# Fitting a minibinder to a basic surface of an NFACT domain

A surface crowded with arginines and lysines poses an awkward chemical problem. Its charges invite acidic partners, but they sit on flexible side chains that water already solvates well. The target here, an NFACT RNA-binding domain-containing protein from Acidobacteriota, presents such a surface alongside a β-strand and several aromatic rings. All that is said below about binding comes from computed structures and computed outcomes, not from measurement.

Target sequence: MKQTDYHIFRVGDWEVVVGKTALANDQLSIKTGKPKDFWFHIAGMPGSHVIARHPEHPDSCPREIRRVAAGLAAYFSKARKGGTCTVHWTTCSQVKKRPGAPAGQVVLKKFDVMKVKPLDPQALED

Starting binder, 93 residues: RRRRPPRTVVVEVPWRAAFEQLRRHGGDARAAARVLADEAARRLRRRGIVVDEDDELIVKAPREPDQPDGLTDAEARDFSRVAELLIEELLRR

Co-folded model of the target and the binder:
Amino acid sequence: MKQTDYHIFRVGDWEVVVGKTALANDQLSIKTGKPKDFWFHIAGMPGSHVIARHPEHPDSCPREIRRVAAGLAAYFSKARKGGTCTVHWTTCSQVKKRPGAPAGQVVLKKFDVMKVKPLDPQALED
Amino acid sequence: RRRRPPRTVVVEVPWRAAFEQLRRHGGDARAAARVLADEAARRLRRRGIVVDEDDELIVKAPREPDQPDGLTDAEARDFSRVAELLIEELLRR
């Protein structure tokens, strides 16, 4: 996976990956993401796709990781300055690409809904 | 003024329940959300849970045994809208 197309953050043993372009979002969500990797996206508007993953592929996403990933999804969207945002999240196994769909556009078979404030990625730096 | 650490509160709403309330209210997502929020609040109170504005609320659609191949785009938008409004309504309680 080419790092110039993605922001990559490590939080404990987790890796949180944010796509920078529509094509990077497709690659991340459809090709790179494993079925149990967690997927996050701002509700109802354009924004980056965000994947949270762990080498042991746990069945649940810890609260801290969910808040980071969802917060980054809100930050890397048109809702960055709007305060509390609605974010969809699911596993990559539930994310599908329709034939011929525009880059970055996917369909979710199932998702959960949470609210989060945009997270400035500088808050993740040491 | 924070009295205890924030917690995660999960409210399960089957897609069928959300769509049934939308149908009953002529597509009015806020009216549907208010009914679902009242039901959710009652269930939470029986468990001793009163939602605080600092709590993380998650609306979860439980997996159903006969679930079809996902929602249409319109259904997904409707569920997302009802879930968003449900969270807002719960925080007003």

In the starting model, the binder's second strand pairs with the target through a backbone hydrogen bond from Val59 to target Val113. The binder's third helix lies across target His88, Phe111, Val113 and Lys115. Each step mutates the template, meaning the best design so far, and is compared with it.

## Step 1: Lys60→Phe

The modelled interface deteriorates sharply. In the binder's second strand, Lys60 packs against target Asp112 and forms a salt bridge with it, though it also lies near the like charge of target Lys110. With phenylalanine, no reliable binding arrangement emerges. A neutral ring is probably a poor partner for the aspartate, and the template keeps lysine.

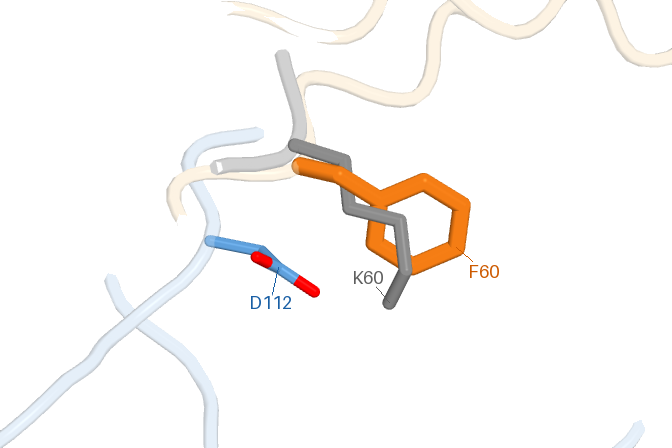
Lys60→Phe laid onto the earlier design's pose near target Asp112, with the old side chain gray, the new one orange and target residues blue. Throughout, dashed lines are the polar contacts of just the one model drawn; the description keeps to bonds found in a majority of the models.

## Step 2: Asp69→Glu

The modelled interface improves. Binder Asp69, in a loop, only grazes target Lys109, whereas glutamate packs against it and forms a salt bridge. The extra methylene plausibly supplies the reach. Although binder Ala61 loses its backbone hydrogen bond to target Lys110, Glu69 enters the template.

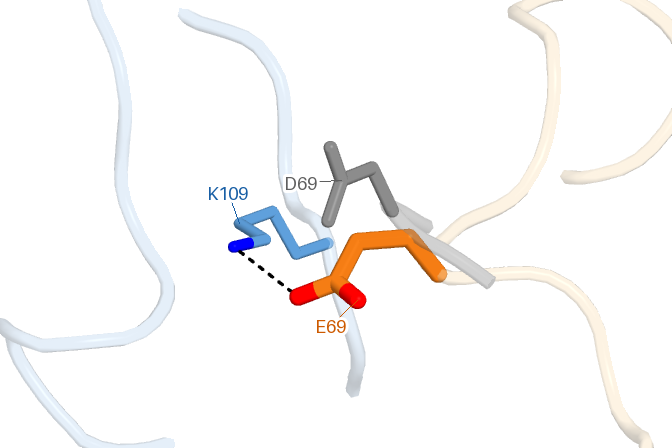
Asp69→Glu beside target Lys109.

## Step 3: Glu84→Asp

Here the modelled interface deteriorates. Glu84, on the binder's third helix, hydrogen-bonds to target Thr86 and packs against target Lys115. Aspartate keeps both contacts and adds a salt bridge to that lysine, while binder Phe79 gains packing on target Val113. These contacts do not explain the setback, and Glu84 stays.

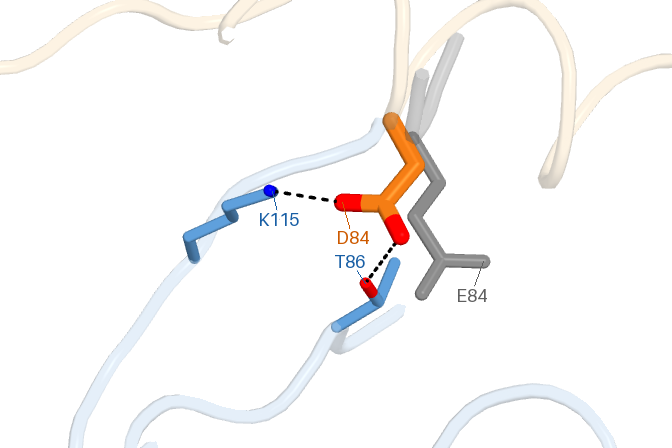
Glu84→Asp with target Thr86 and Lys115.

## Step 4: Lys60→Glu

A large deterioration of the modelled interface follows, with no dependable placement of the binder. Reversing the charge could relieve repulsion from target Lys110, but it also sets an acid beside target Asp112. As with phenylalanine, the missing complement to that aspartate is the likely cost. Lysine is retained.

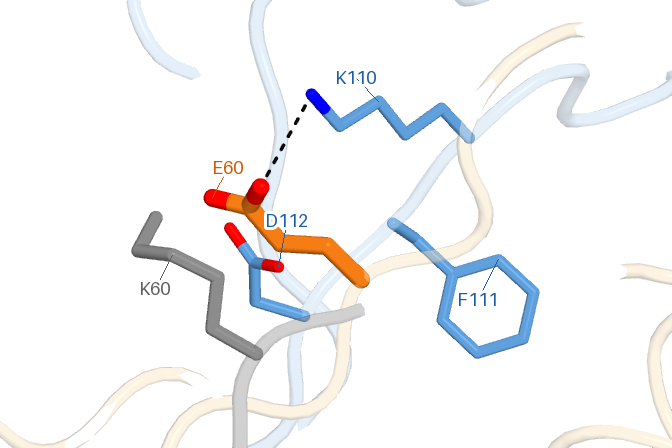
Lys60→Glu with target Lys110, Phe111 and Asp112.

## Step 5: Ala61→Arg

The modelled interface deteriorates severely. Binder Ala61, in the loop just after the second strand, makes only glancing contact with target Lys110 and Asp112. The arginine variant cannot be positioned with any certainty, perhaps because a long cation has little room beside the target's lysine. The mutation is dropped.

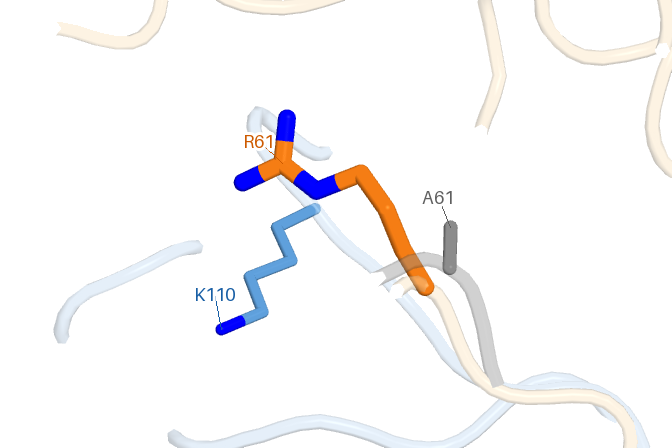
Ala61→Arg near target Lys110.

## Step 6: Glu88→Asp

This mutation improves the modelled interface. Both acids form a salt bridge from the binder's third helix to target Lys115, so the contacts alone do not account for the gain. The shorter side chain may hold the charge in a more favorable place. Asp88 is carried forward.

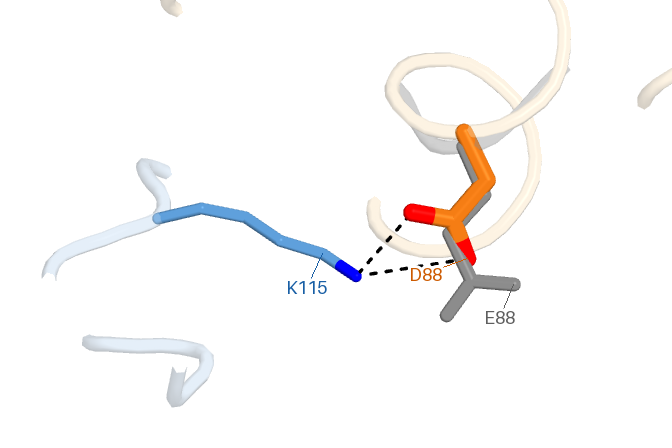
Glu88→Asp beside target Lys115.

## Step 7: Lys60→Phe

On the template carrying Glu69 and Asp88, the modelled interface again deteriorates greatly. Binder Lys60 still packs and pairs with target Asp112, and replacing it still leaves no trustworthy complex. The gains elsewhere apparently cannot compensate, so lysine remains.

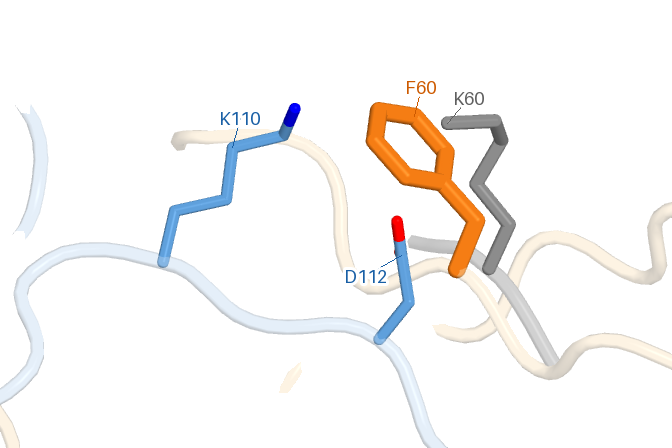
Lys60→Phe with target Lys110 and Asp112.

## Step 8: Thr8→Ser

The modelled interface is essentially unchanged. Thr8, in the binder's first strand, hydrogen-bonds to target Arg63 and Arg66, and serine does the same. The methyl group of threonine seems to contribute little. With nothing gained, the template keeps Thr8.

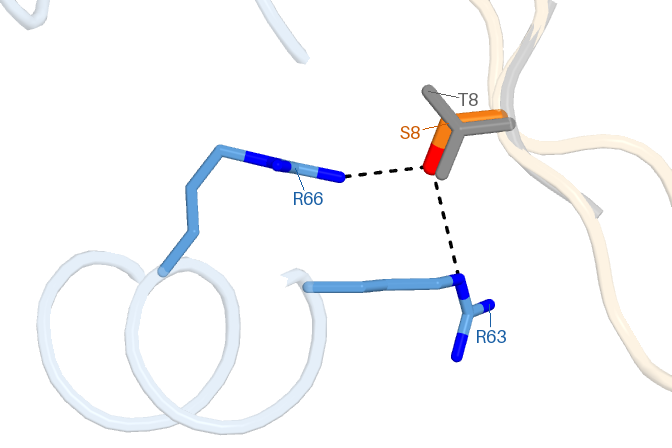
Thr8→Ser with target Arg63 and Arg66.

## Step 9: Trp15→Leu/Ile58→Val/Leu71→Ala/Asp88→Glu

Together these mutations make the modelled interface deteriorate drastically, and no credible binding mode remains. In the template, Trp15 of the first helix rests on target Lys110, and Ile58 of the second strand packs against target Arg66 and Trp89. Loop residue Leu71 has no consistent target contact, while Asp88 pairs with target Lys115.

Three hydrophobic side chains shrink, which may weaken both the interface and the binder's own packing, and the gain of step 6 is reversed. The blame cannot be apportioned, and none of the mutations is kept.

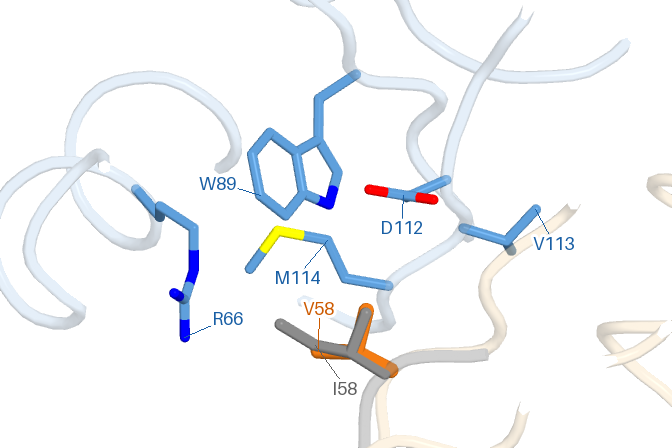
Ile58→Val with target Arg66, Trp89, Asp112, Val113 and Met114.

## Step 10: Thr8→Gly

The modelled interface deteriorates markedly. Glycine gives up the hydrogen bonds to target Arg63 and Arg66, retaining only a faint contact with Arg63. Farther away, binder Glu84 loses the packing and salt bridge it has with target Lys115 in this template. Since serine is tolerated, the hydroxyl probably matters, although glycine may also loosen the strand. Thr8 stays.

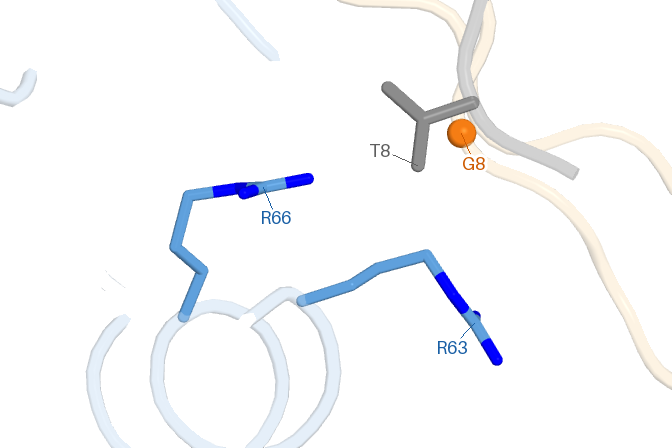
Thr8→Gly with target Arg63 and Arg66.

## Step 11: Ser80→Asn

The result is a steep deterioration of the modelled interface. From the binder's third helix, Ser80 hydrogen-bonds to target His88 and packs against both that ring and target Phe111. Asparagine yields no convincing complex. Its amide can also form hydrogen bonds, but is probably too bulky for this spot, and serine is retained.

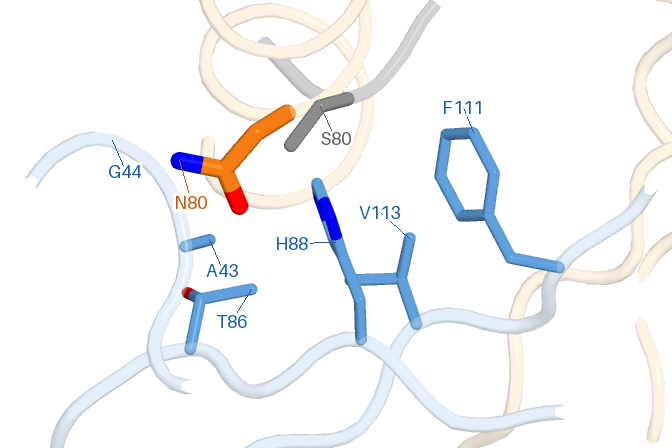
Ser80→Asn among target Ala43, Gly44, Thr86, His88, Phe111 and Val113.

## Step 12: Glu84→Ala

The modelled interface holds about level. Alanine loses glutamate's hydrogen bond to target Thr86 and its salt bridge and packing with target Lys115. It still packs on Thr86 and gains a hydrogen bond to Lys115 involving the backbone. On target Val113, binder Phe79 gains contact as binder Ile87 loses it. A charge at position 84 thus appears dispensable, but the template is left as it is.

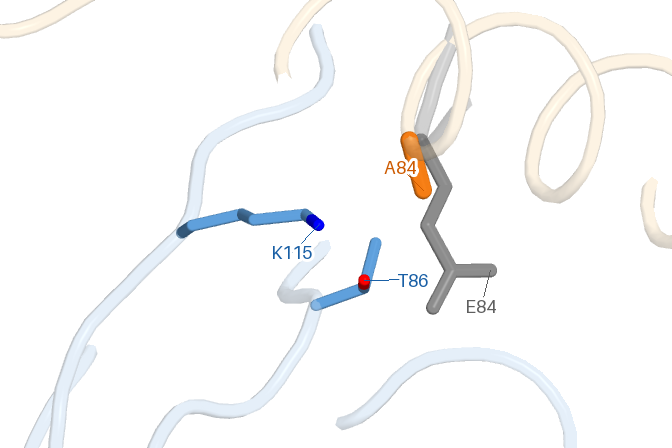
Glu84→Ala with target Thr86 and Lys115.

## Step 13: Val59→Leu/Ala61→Leu/Ala76→Gly/Ile87→Lys

With this combination the modelled interface deteriorates heavily, leaving the binder without a well-defined position. In the template, Val59 pairs its backbone with target Val113, and Ala61 brushes target Lys110 and Asp112. On the third helix, Ala76 packs against target Phe111 and Ile87 against target Val113 and Lys115.

The leucines might disturb the strand and its adjoining loop, glycine removes a packing methyl, and lysine brings a like charge toward target Lys115. Any of these could be responsible, and the whole set is discarded.

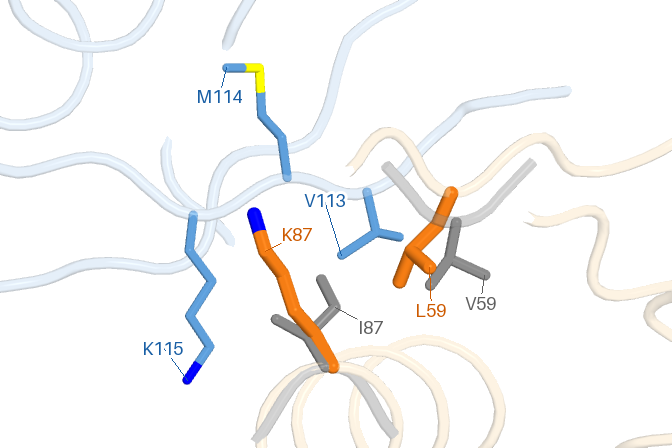
Ile87→Lys and Val59→Leu laid onto the earlier design's pose, with target Val113, Met114 and Lys115.

## Step 14: Arg7→Met/Ala61→Gly/Glu84→Ser/Leu91→Tyr

With this combination the modelled interface improves. Binder Gly61 makes a backbone hydrogen bond to target Asp112, which alanine only grazed. Ser84 gives up the salt bridge but hydrogen-bonds to target Thr86 and Lys115, the latter also through the backbone, and still packs on Thr86. Binder Pro68 gains a backbone hydrogen bond to target Lys109.

Binder positions 7, in a loop, and 91, in the third helix, have no persistent target contact before or after. Smaller residues at 61 and 84 may allow a closer approach, but no single mutation can be credited. All four join the template.

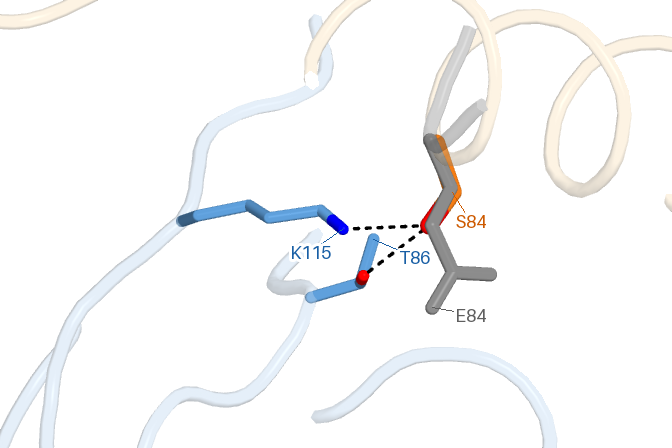
Glu84→Ser with target Thr86 and Lys115.

## Step 15: Glu69→Asp

Little changes in the modelled interface. In this template neither acid at binder position 69 stays in contact with the target, so the reach that seemed useful in step 2 appears to matter no longer. Binder Thr8 loses its hydrogen bond to target Arg66 without evident cost. Glu69 remains.

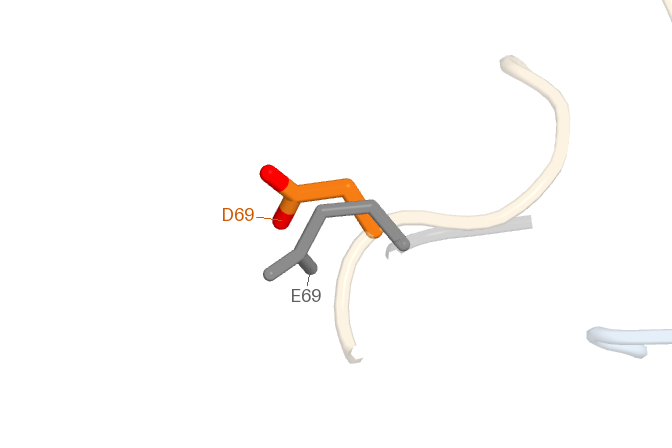
Glu69→Asp, with no target residue close enough to be drawn.

## Step 16: Ala18→Leu

The modelled interface improves, although neither residue at this position in the binder's first helix has lasting contact with the target. Binder Leu71 gains a backbone-to-backbone hydrogen bond with target Lys109 as Pro68 loses its own bond to that residue, and binder Phe79 gains packing on target Val113. Leucine may act indirectly, by adjusting the binder's internal packing. It is adopted.

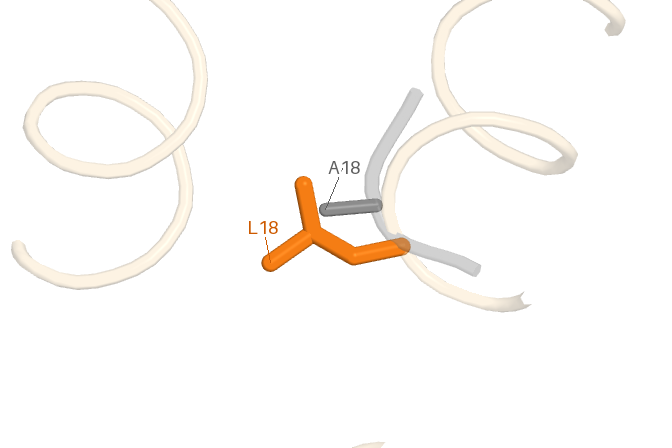
Ala18→Leu, with no target residue close enough to be drawn.

## Step 17: Glu56→Asp

The modelled interface is much the same. Glu56, in the binder's second strand, forms salt bridges with target Arg63, Arg66 and Arg67 and packs against Arg67. Aspartate loses only the bridge to Arg66, suggesting that this arginine cluster accepts either length of acid. The template keeps glutamate.

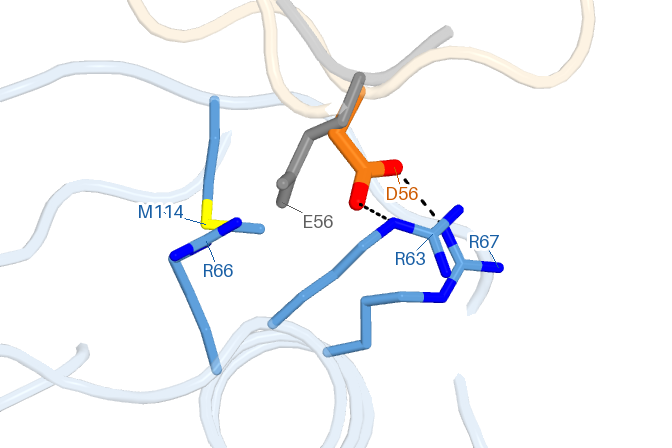
Glu56→Asp with target Arg63, Arg66, Arg67 and Met114.

## The resulting design

The best design is the template from step 16, carrying Arg7→Met/Ala18→Leu/Ala61→Gly/Asp69→Glu/Glu84→Ser/Glu88→Asp/Leu91→Tyr. Its modelled interface is greatly improved over the start and is predicted with confidence.

Final binder: RRRRPPMTVVVEVPWRALFEQLRRHGGDARAAARVLADEAARRLRRRGIVVDEDDELIVKGPREPDQPEGLTDAEARDFSRVASLLIDELYRR

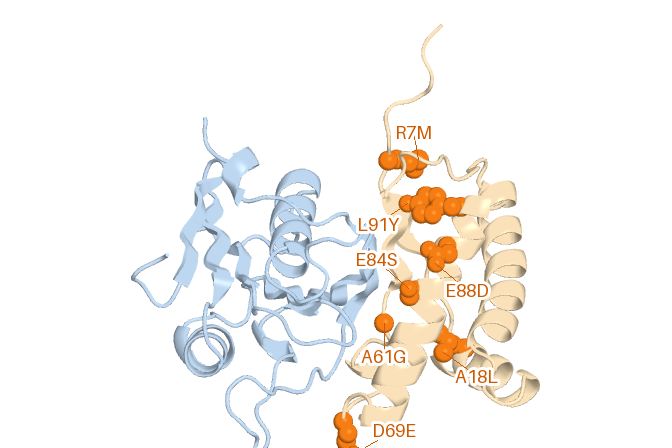
The whole final complex, with the target pale blue, the binder pale orange and side chains that differ from the start shown as orange spheres.

## What this target wants from a binder

The predictions favor backbone pairing along the target segment from Lys109 to Val113, supplied by binder Val59, Gly61 and Leu71. Lysine is preferred at binder position 60, facing target Asp112, although the final model shows packing there without the salt bridge. Position 61 appears to suit a small residue.

Nonpolar binder side chains cover the neighboring surface: Ile58 on target Arg66 and Trp89, Ala76 and Phe79 on target Phe111, and Phe79, Ala83 and Ile87 on target Val113. None of these is tested alone. Small hydroxyl-bearing residues suit binder position 80, against target His88, and position 8, against the arginine cluster. Position 84 needs no charge, and the best design has serine there.

Binder acids meet the surrounding positive charges, with either Glu or Asp at 56 for the arginine cluster, Glu64 for target Lys109, Asp73 for target Arg98, and preferably Asp at 88 for target Lys115. Leucine at binder position 18 is favored too, apparently from outside the interface.

The predictions argue against phenylalanine or glutamate at binder position 60, arginine at 61, asparagine at 80, glycine at 8 and aspartate at 84. That last mutation adds a salt bridge and still fares worse, so even on this basic surface another charge pair does not guarantee better predicted binding.